How do you grip a protein surface made mostly of β-strands and dominated by small side chains? On this face of LpfA, a long polar fimbrial protein from Hafnia, serines and threonines alternate with modest hydrophobic patches. A binder has to cover the greasy parts while replacing the hydrogen bonds that any buried polar group would have made with water.

The target sequence: MNFSMKKISAQVLLCLSIAAMSSHVMAADATINISGQVVSEGCSIAANSLNVVLPDIDANTLATTGSTSEYEPFKIDFTDCSRGIAQVAISYTATGGDNSDAGMDTYWANIGTAKNVNAEIRDTGAGGADKPAQPNSTGSIIDISPATNSASENFKVRIRNNGVGAATTGTVVVNFTMVFTYV

The starting design, a 90-residue helical minibinder: GISSQDVWDGVNKEIKSDPEAKKEFLKYMKELGKLLKKHGNDQNHPEFQAKHREFLRFMRSVFLVYAKKQGLSIEDVKKHFPLFFDEDDQ

Every structure and outcome here is computed, with no lab measurement behind it. Substitutions always refer to the binder, and each mutant is built on, and compared with, the best design so far.

In the modelled complex, the Q43→N mutant binds far less favorably than the starting design. Q43, in a binder loop, hydrogen bonds to the backbone of target M178 and F180. Asparagine keeps the amide but is one methylene shorter, and it bonds to the backbone of target V38 instead. Binder H52 also stops packing against target T181. The likely lesson is that an amide needs the right reach.

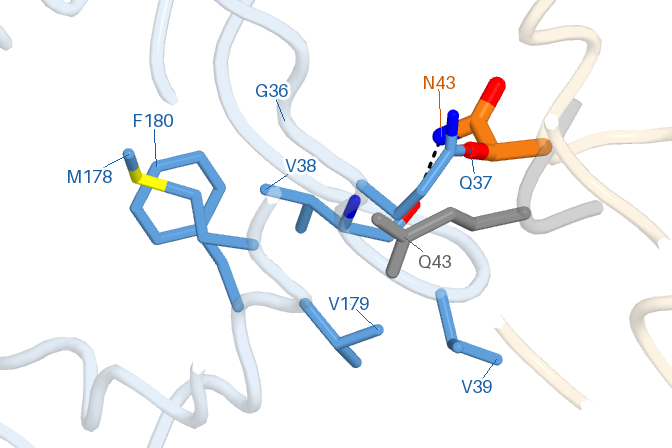
Q43→N near target V38, M178 and F180, with the old side chain gray, the new one orange and target residues blue. Each close-up shows one of several predicted models, with close polar atoms joined by dashes; only those that persist from model to model count as bonds in the text.

The combination F25→D, G33→R and L83→W is likely a major setback, and no reliable bound arrangement emerges. F25, on helix 2, had covered target N136, S137 and T138, while G33 and L83 only grazed the target. Replacing a packed ring with a charge could be costly, as could adding bulk at the other two sites, but these effects can't be separated.

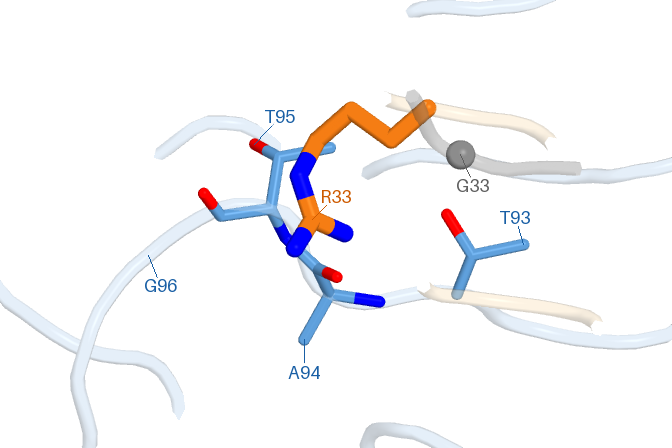
G33→R, with the mutant laid onto the earlier design's pose, near target T93, A94, T95 and G96.

With Q49→R, L72→F and E87→P, predicted affinity rises, and all three are carried forward. R49, on helix 3, just brushes target E41, whereas the glutamine had no stable partner. Loop positions 72 and 87 have no lasting target contact before or after. Charge complementarity or a stiffer loop might help, but the contacts don't really explain the gain.

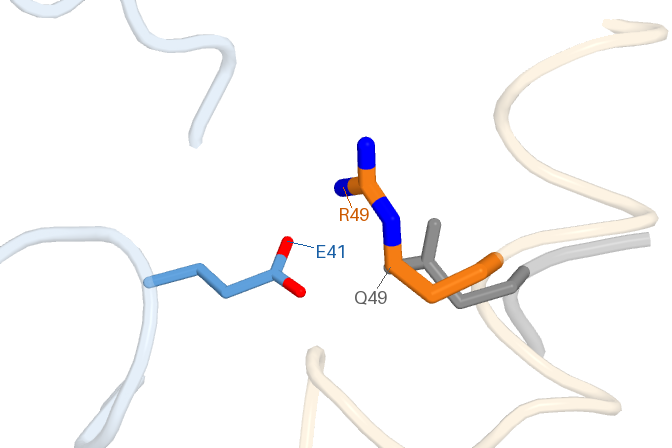
Q49→R beside target E41.

H52→S is predicted to leave a poorer binder than the best design so far. The histidine on helix 3 both packs against target T181 and hydrogen bonds to it. Serine keeps no steady contact, and the binder shifts on the target. Its hydroxyl is presumably too close to the helix to stand in for the imidazole.

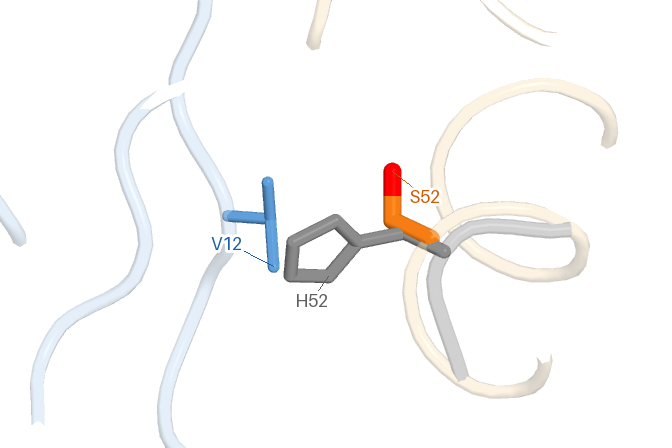
H52→S, with the old binder laid onto the new pose and target V12 drawn.

A mutant carrying N41→D, D42→G and Q43→L binds less favorably in the model. Positions 41 and 42 lose their contacts with target S35 and Q37, respectively. L43 rests against target Q37 and V38, but its side chain cannot make glutamine's hydrogen bonds to the target backbone. That fits the Q43→N result, although the neighboring substitutions may share the blame.

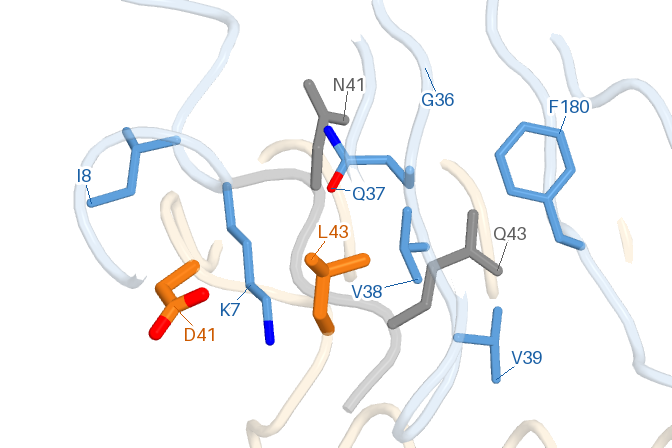
Q43→L and N41→D, with target residues including G36, Q37, V38, V39 and F180.

H52→Y is likely a large step backward. Tyrosine gives up histidine's hold on target T181, instead packing against target V179 and bonding to the backbone of target F180. Binder Q43 loses its own bond to that backbone, so the larger ring may be displacing a useful partner. Both replacements at position 52 lose target T181, which suggests that histidine's fit there matters.

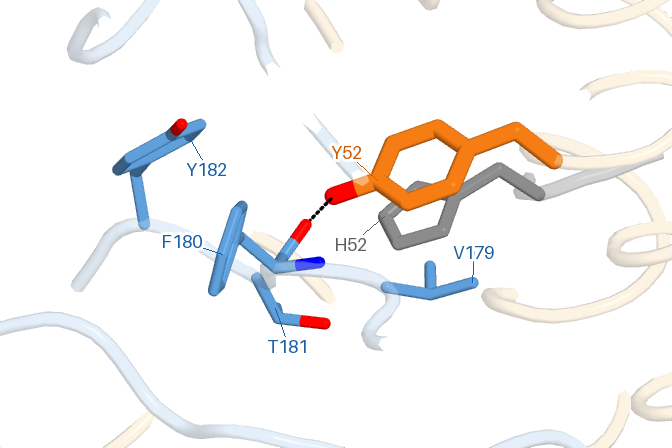
H52→Y beside target V179, F180, T181 and Y182.

When Q43→N is tried on the current best design, computed affinity falls again, though less steeply. Once more the shorter amide trades the backbone of target M178 and F180 for that of target V38. Binder F48 also comes off target V179, and binder N44 loses its bond to target S40. Seeing the same switch in two backgrounds strengthens the argument about reach.

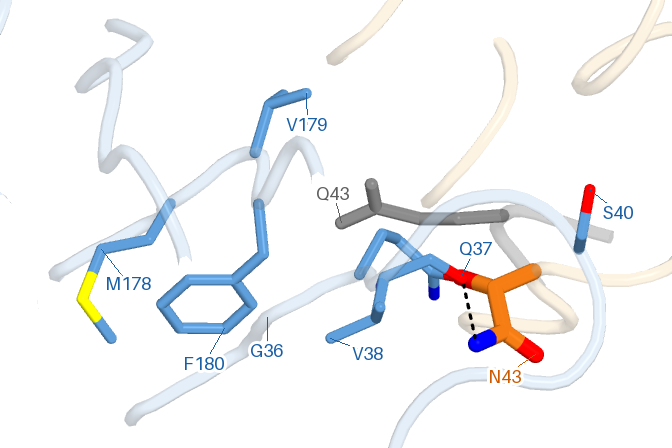
Q43→N with target V38, S40, M178, V179 and F180.

Together, F25→Y, L36→I and M59→E are predicted to make a much poorer binder. Y25 stays on the target's N136–T138 stretch and adds hydrogen bonds there, while I36 settles against target T177, which leucine only skimmed. E59 puts a carboxylate near target S91 and T138, where methionine was neutral. Stripping water from these new polar groups may cost more than the bonds repay, but no substitution is isolated.

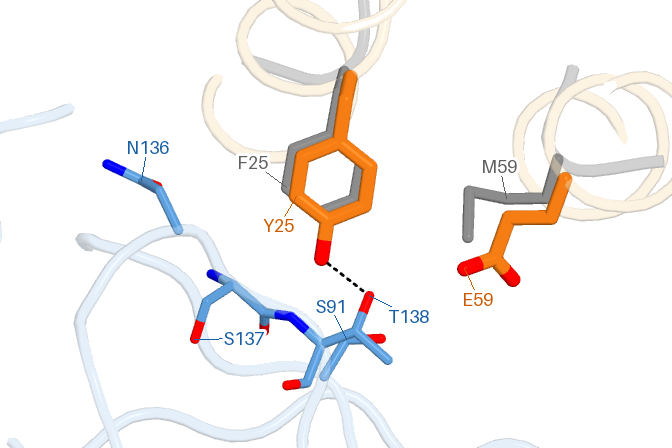
F25→Y and M59→E near target S91, N136, S137 and T138.

The modelled complex is less favorable with D9→L, K37→G and L83→F. D9, on helix 1, forms a salt bridge with target K131 that leucine cannot replace. F83 keeps leucine's packing against target V183 but loses target Y182. G37 only grazes the target and may loosen helix 2, where lysine had no steady target partner. Any of these could contribute.

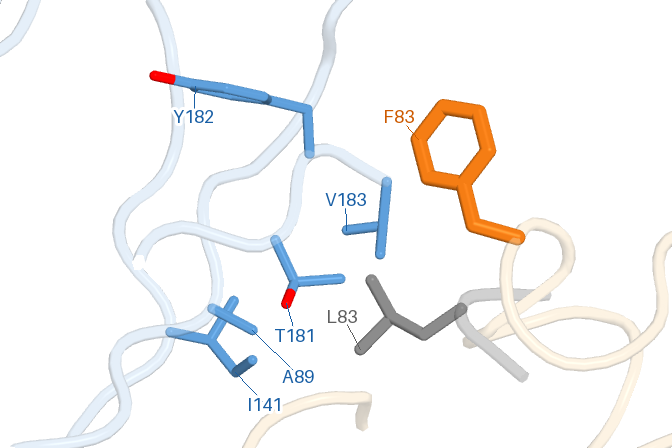
L83→F with target A89, I141, T181, Y182 and V183.

The set K16→I, K34→F and N44→Q is likely a wash, so it is not kept. I16 loses lysine's hydrogen bond to target S137, Q44 swaps a bond to target S40 for packing against target V39, and F34 finds no partner. Meanwhile, binder K22, F25 and L26 gain contact with target M104. Either the lost bonds matter little or the new packing offsets them.

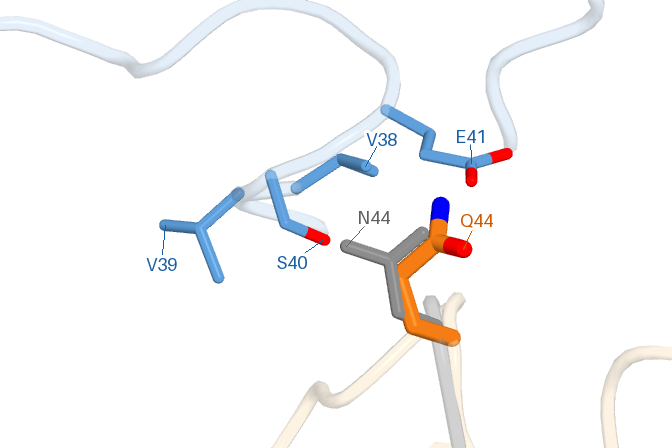
N44→Q beside target V38, V39, S40 and E41.

Under G33→N, predicted affinity moves upward, giving a new best design so far. Glycine left this spot on helix 2 only loosely touching the target. Asparagine packs against target T93, A94 and T95 and hydrogen bonds to the last of these. A compact amide plausibly suits a threonine-lined patch because it fills space while offering the hydroxyls a partner.

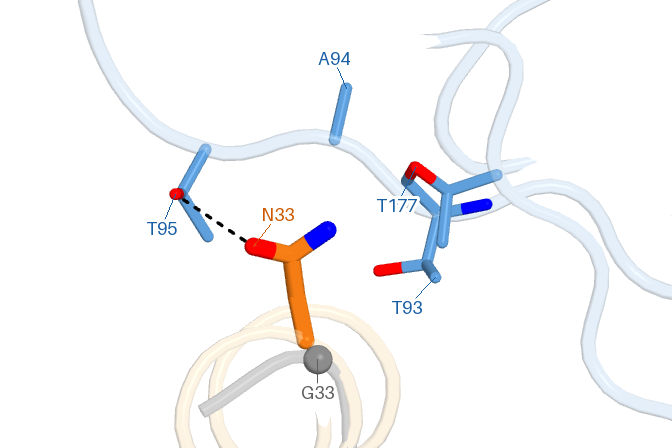
G33→N with target T93, A94, T95 and T177.

N12→W is predicted to produce a better binder, and it is carried forward too. On helix 1, asparagine hydrogen bonded to target T138 and packed against it. Tryptophan gives up the bond but lies across both target S137 and T138. The broader coverage may explain the gain, although one substitution cannot show that a ring is required.

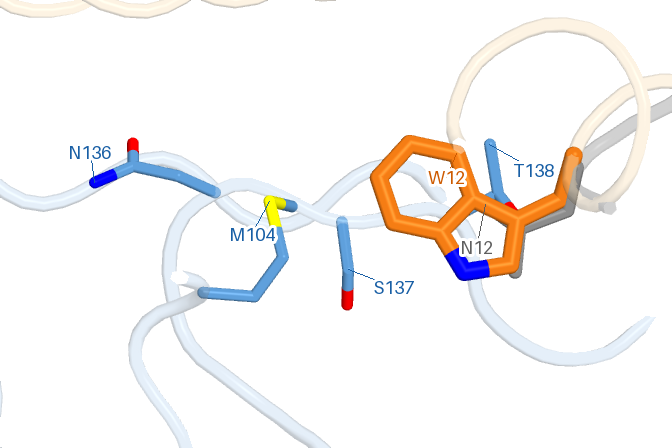
N12→W near target M104, N136, S137 and T138.

In the model, F48→M binds less favorably than the best design so far. The phenylalanine on helix 3 sits against target V179, whereas methionine merely brushes target V39. Binder Q43 also loses its bond to the backbone of target M178, and a new salt bridge from binder K37 to target D98 does not make up the difference. The rigid ring may both cover the valine and support the neighboring loop.

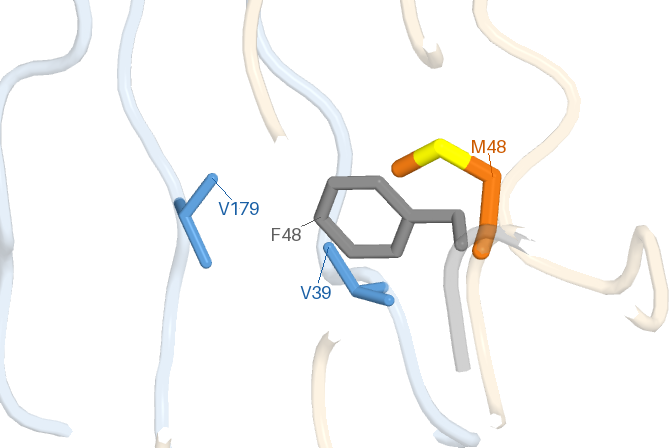
F48→M with target V39 and V179.

Y28→F probably makes no real difference, and tyrosine stays. Neither ring at this helix 2 position makes lasting contact with the target, so removing the hydroxyl takes nothing directly from the interface. Binder K37 merely switches from packing against target T95 to hydrogen bonding with it.

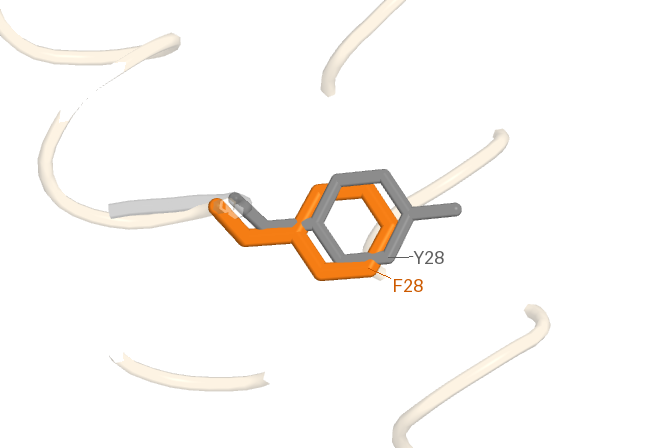
Y28→F, with no target residue close enough to be drawn.

With W12→Y, L26→N and N33→G, computed affinity holds about level, and the mutant is not adopted. Y12 still covers target S137 and T138 and adds a bond to the backbone of target N136, a residue that N26 touches less than leucine did. G33 loses the asparagine's bond to target T93, but its backbone bonds to target T95, and binder M29 pairs backbone to backbone with target A94. These may compensate, so N33 looks helpful without being indispensable.

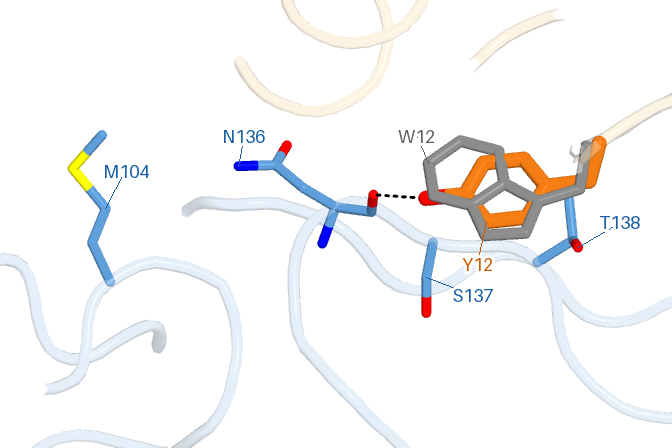
W12→Y near target M104, N136, S137 and T138.

The combination Q5→N, N33→I and F84→M is predicted to weaken binding greatly. On helix 1, the shorter N5 keeps its bond to the backbone of target I141 and picks up target K131, but loses target G139 and S140. I33 packs against target T93 without asparagine's hydrogen bond, and M84 loses the ring's contact with target T181. Binder Q43 also releases the backbone of target F180. With losses so widespread, no single culprit can be named.

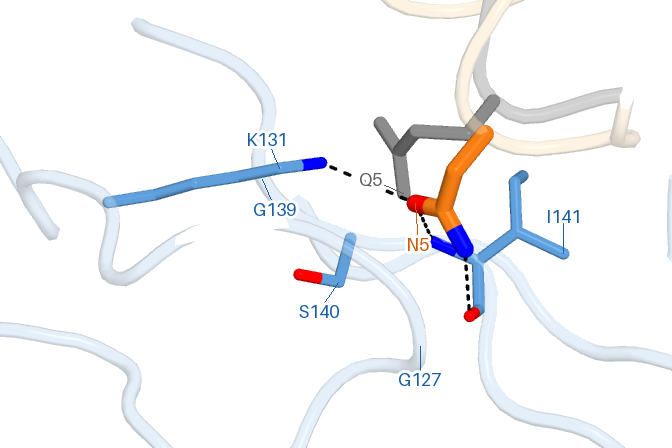
Q5→N with target G127, K131, G139, S140 and I141.

The W12→E mutant binds about as favorably as the best design so far in the model, so tryptophan is retained. Glutamate gives up packing against target S137, but stays against target T138 and hydrogen bonds to both its side chain and its backbone. Position 12 apparently has two workable solutions: a broad ring, or a polar side chain that reaches further than the original asparagine.

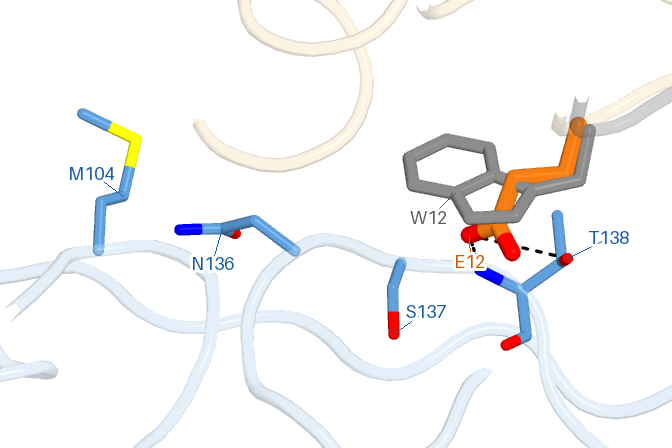
W12→E near target M104, N136, S137 and T138.

L36→F is likely a setback. Leucine, on helix 2, lightly touches target T93 and T177–V179, and the larger ring packs against target S35 and T177. However, binder M29 loses its backbone bond to target T93, and binder Q43 loses its bond to the backbone of target F180. The added bulk seems to gain local contact by disturbing more useful interactions nearby.

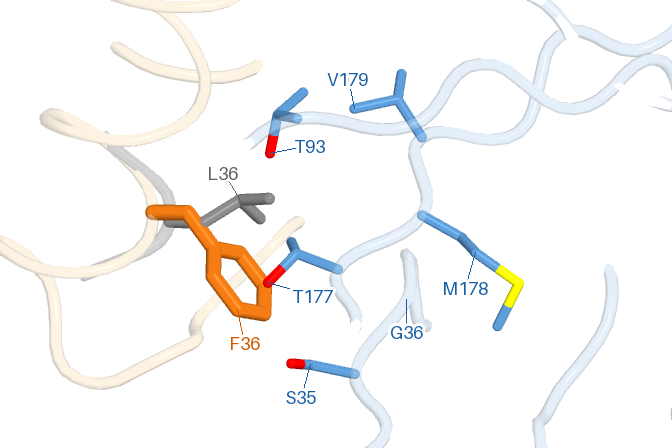
L36→F with target S35, G36, T93, T177, M178 and V179.

The best design overall carries N12→W, G33→N, Q49→R, L72→F and E87→P. It is predicted to bind far better than the starting design, with a confidently modelled interface.

Its sequence: GISSQDVWDGVWKEIKSDPEAKKEFLKYMKELNKLLKKHGNDQNHPEFRAKHREFLRFMRSVFLVYAKKQGFSIEDVKKHFPLFFDPDDQ

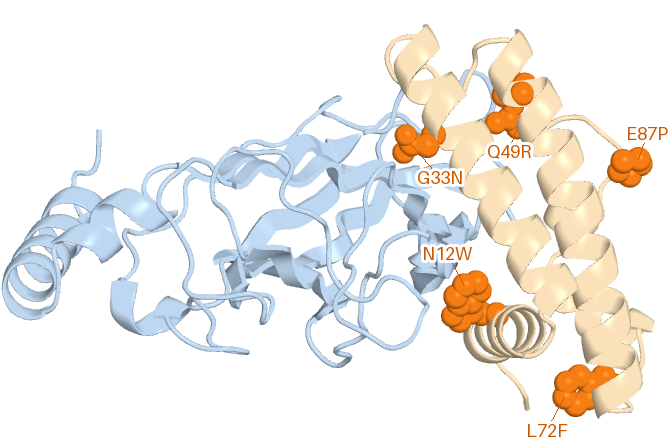
The whole final complex, with the target pale blue, the binder pale orange and side chains that differ from the start as orange spheres.

So what does this target want? The predictions most clearly favor a well-fitted grip on its M178–T181 strand. On the binder, that means glutamine at 43 to reach the backbone, phenylalanine at 48 over the valine, and histidine at 52 against the threonine. They also favor a compact amide at binder position 33 for target T93 and T95, and either an aromatic ring or glutamate at binder position 12 for target T138.

Binder Q5, W8, D9, F25, M29, L83 and F84 supply much of the remaining interface through backbone hydrogen bonds, a salt bridge and hydrophobic cover. They are sensible to keep, though none is tested alone. The predictions argue against shortening position 43, swapping histidine 52 for something much smaller or larger, and crowding position 36. Be wary, too, of a new contact that costs an established hydrogen bond to the target's M178–F180 backbone, since that trade repeatedly accompanies weaker predicted binding.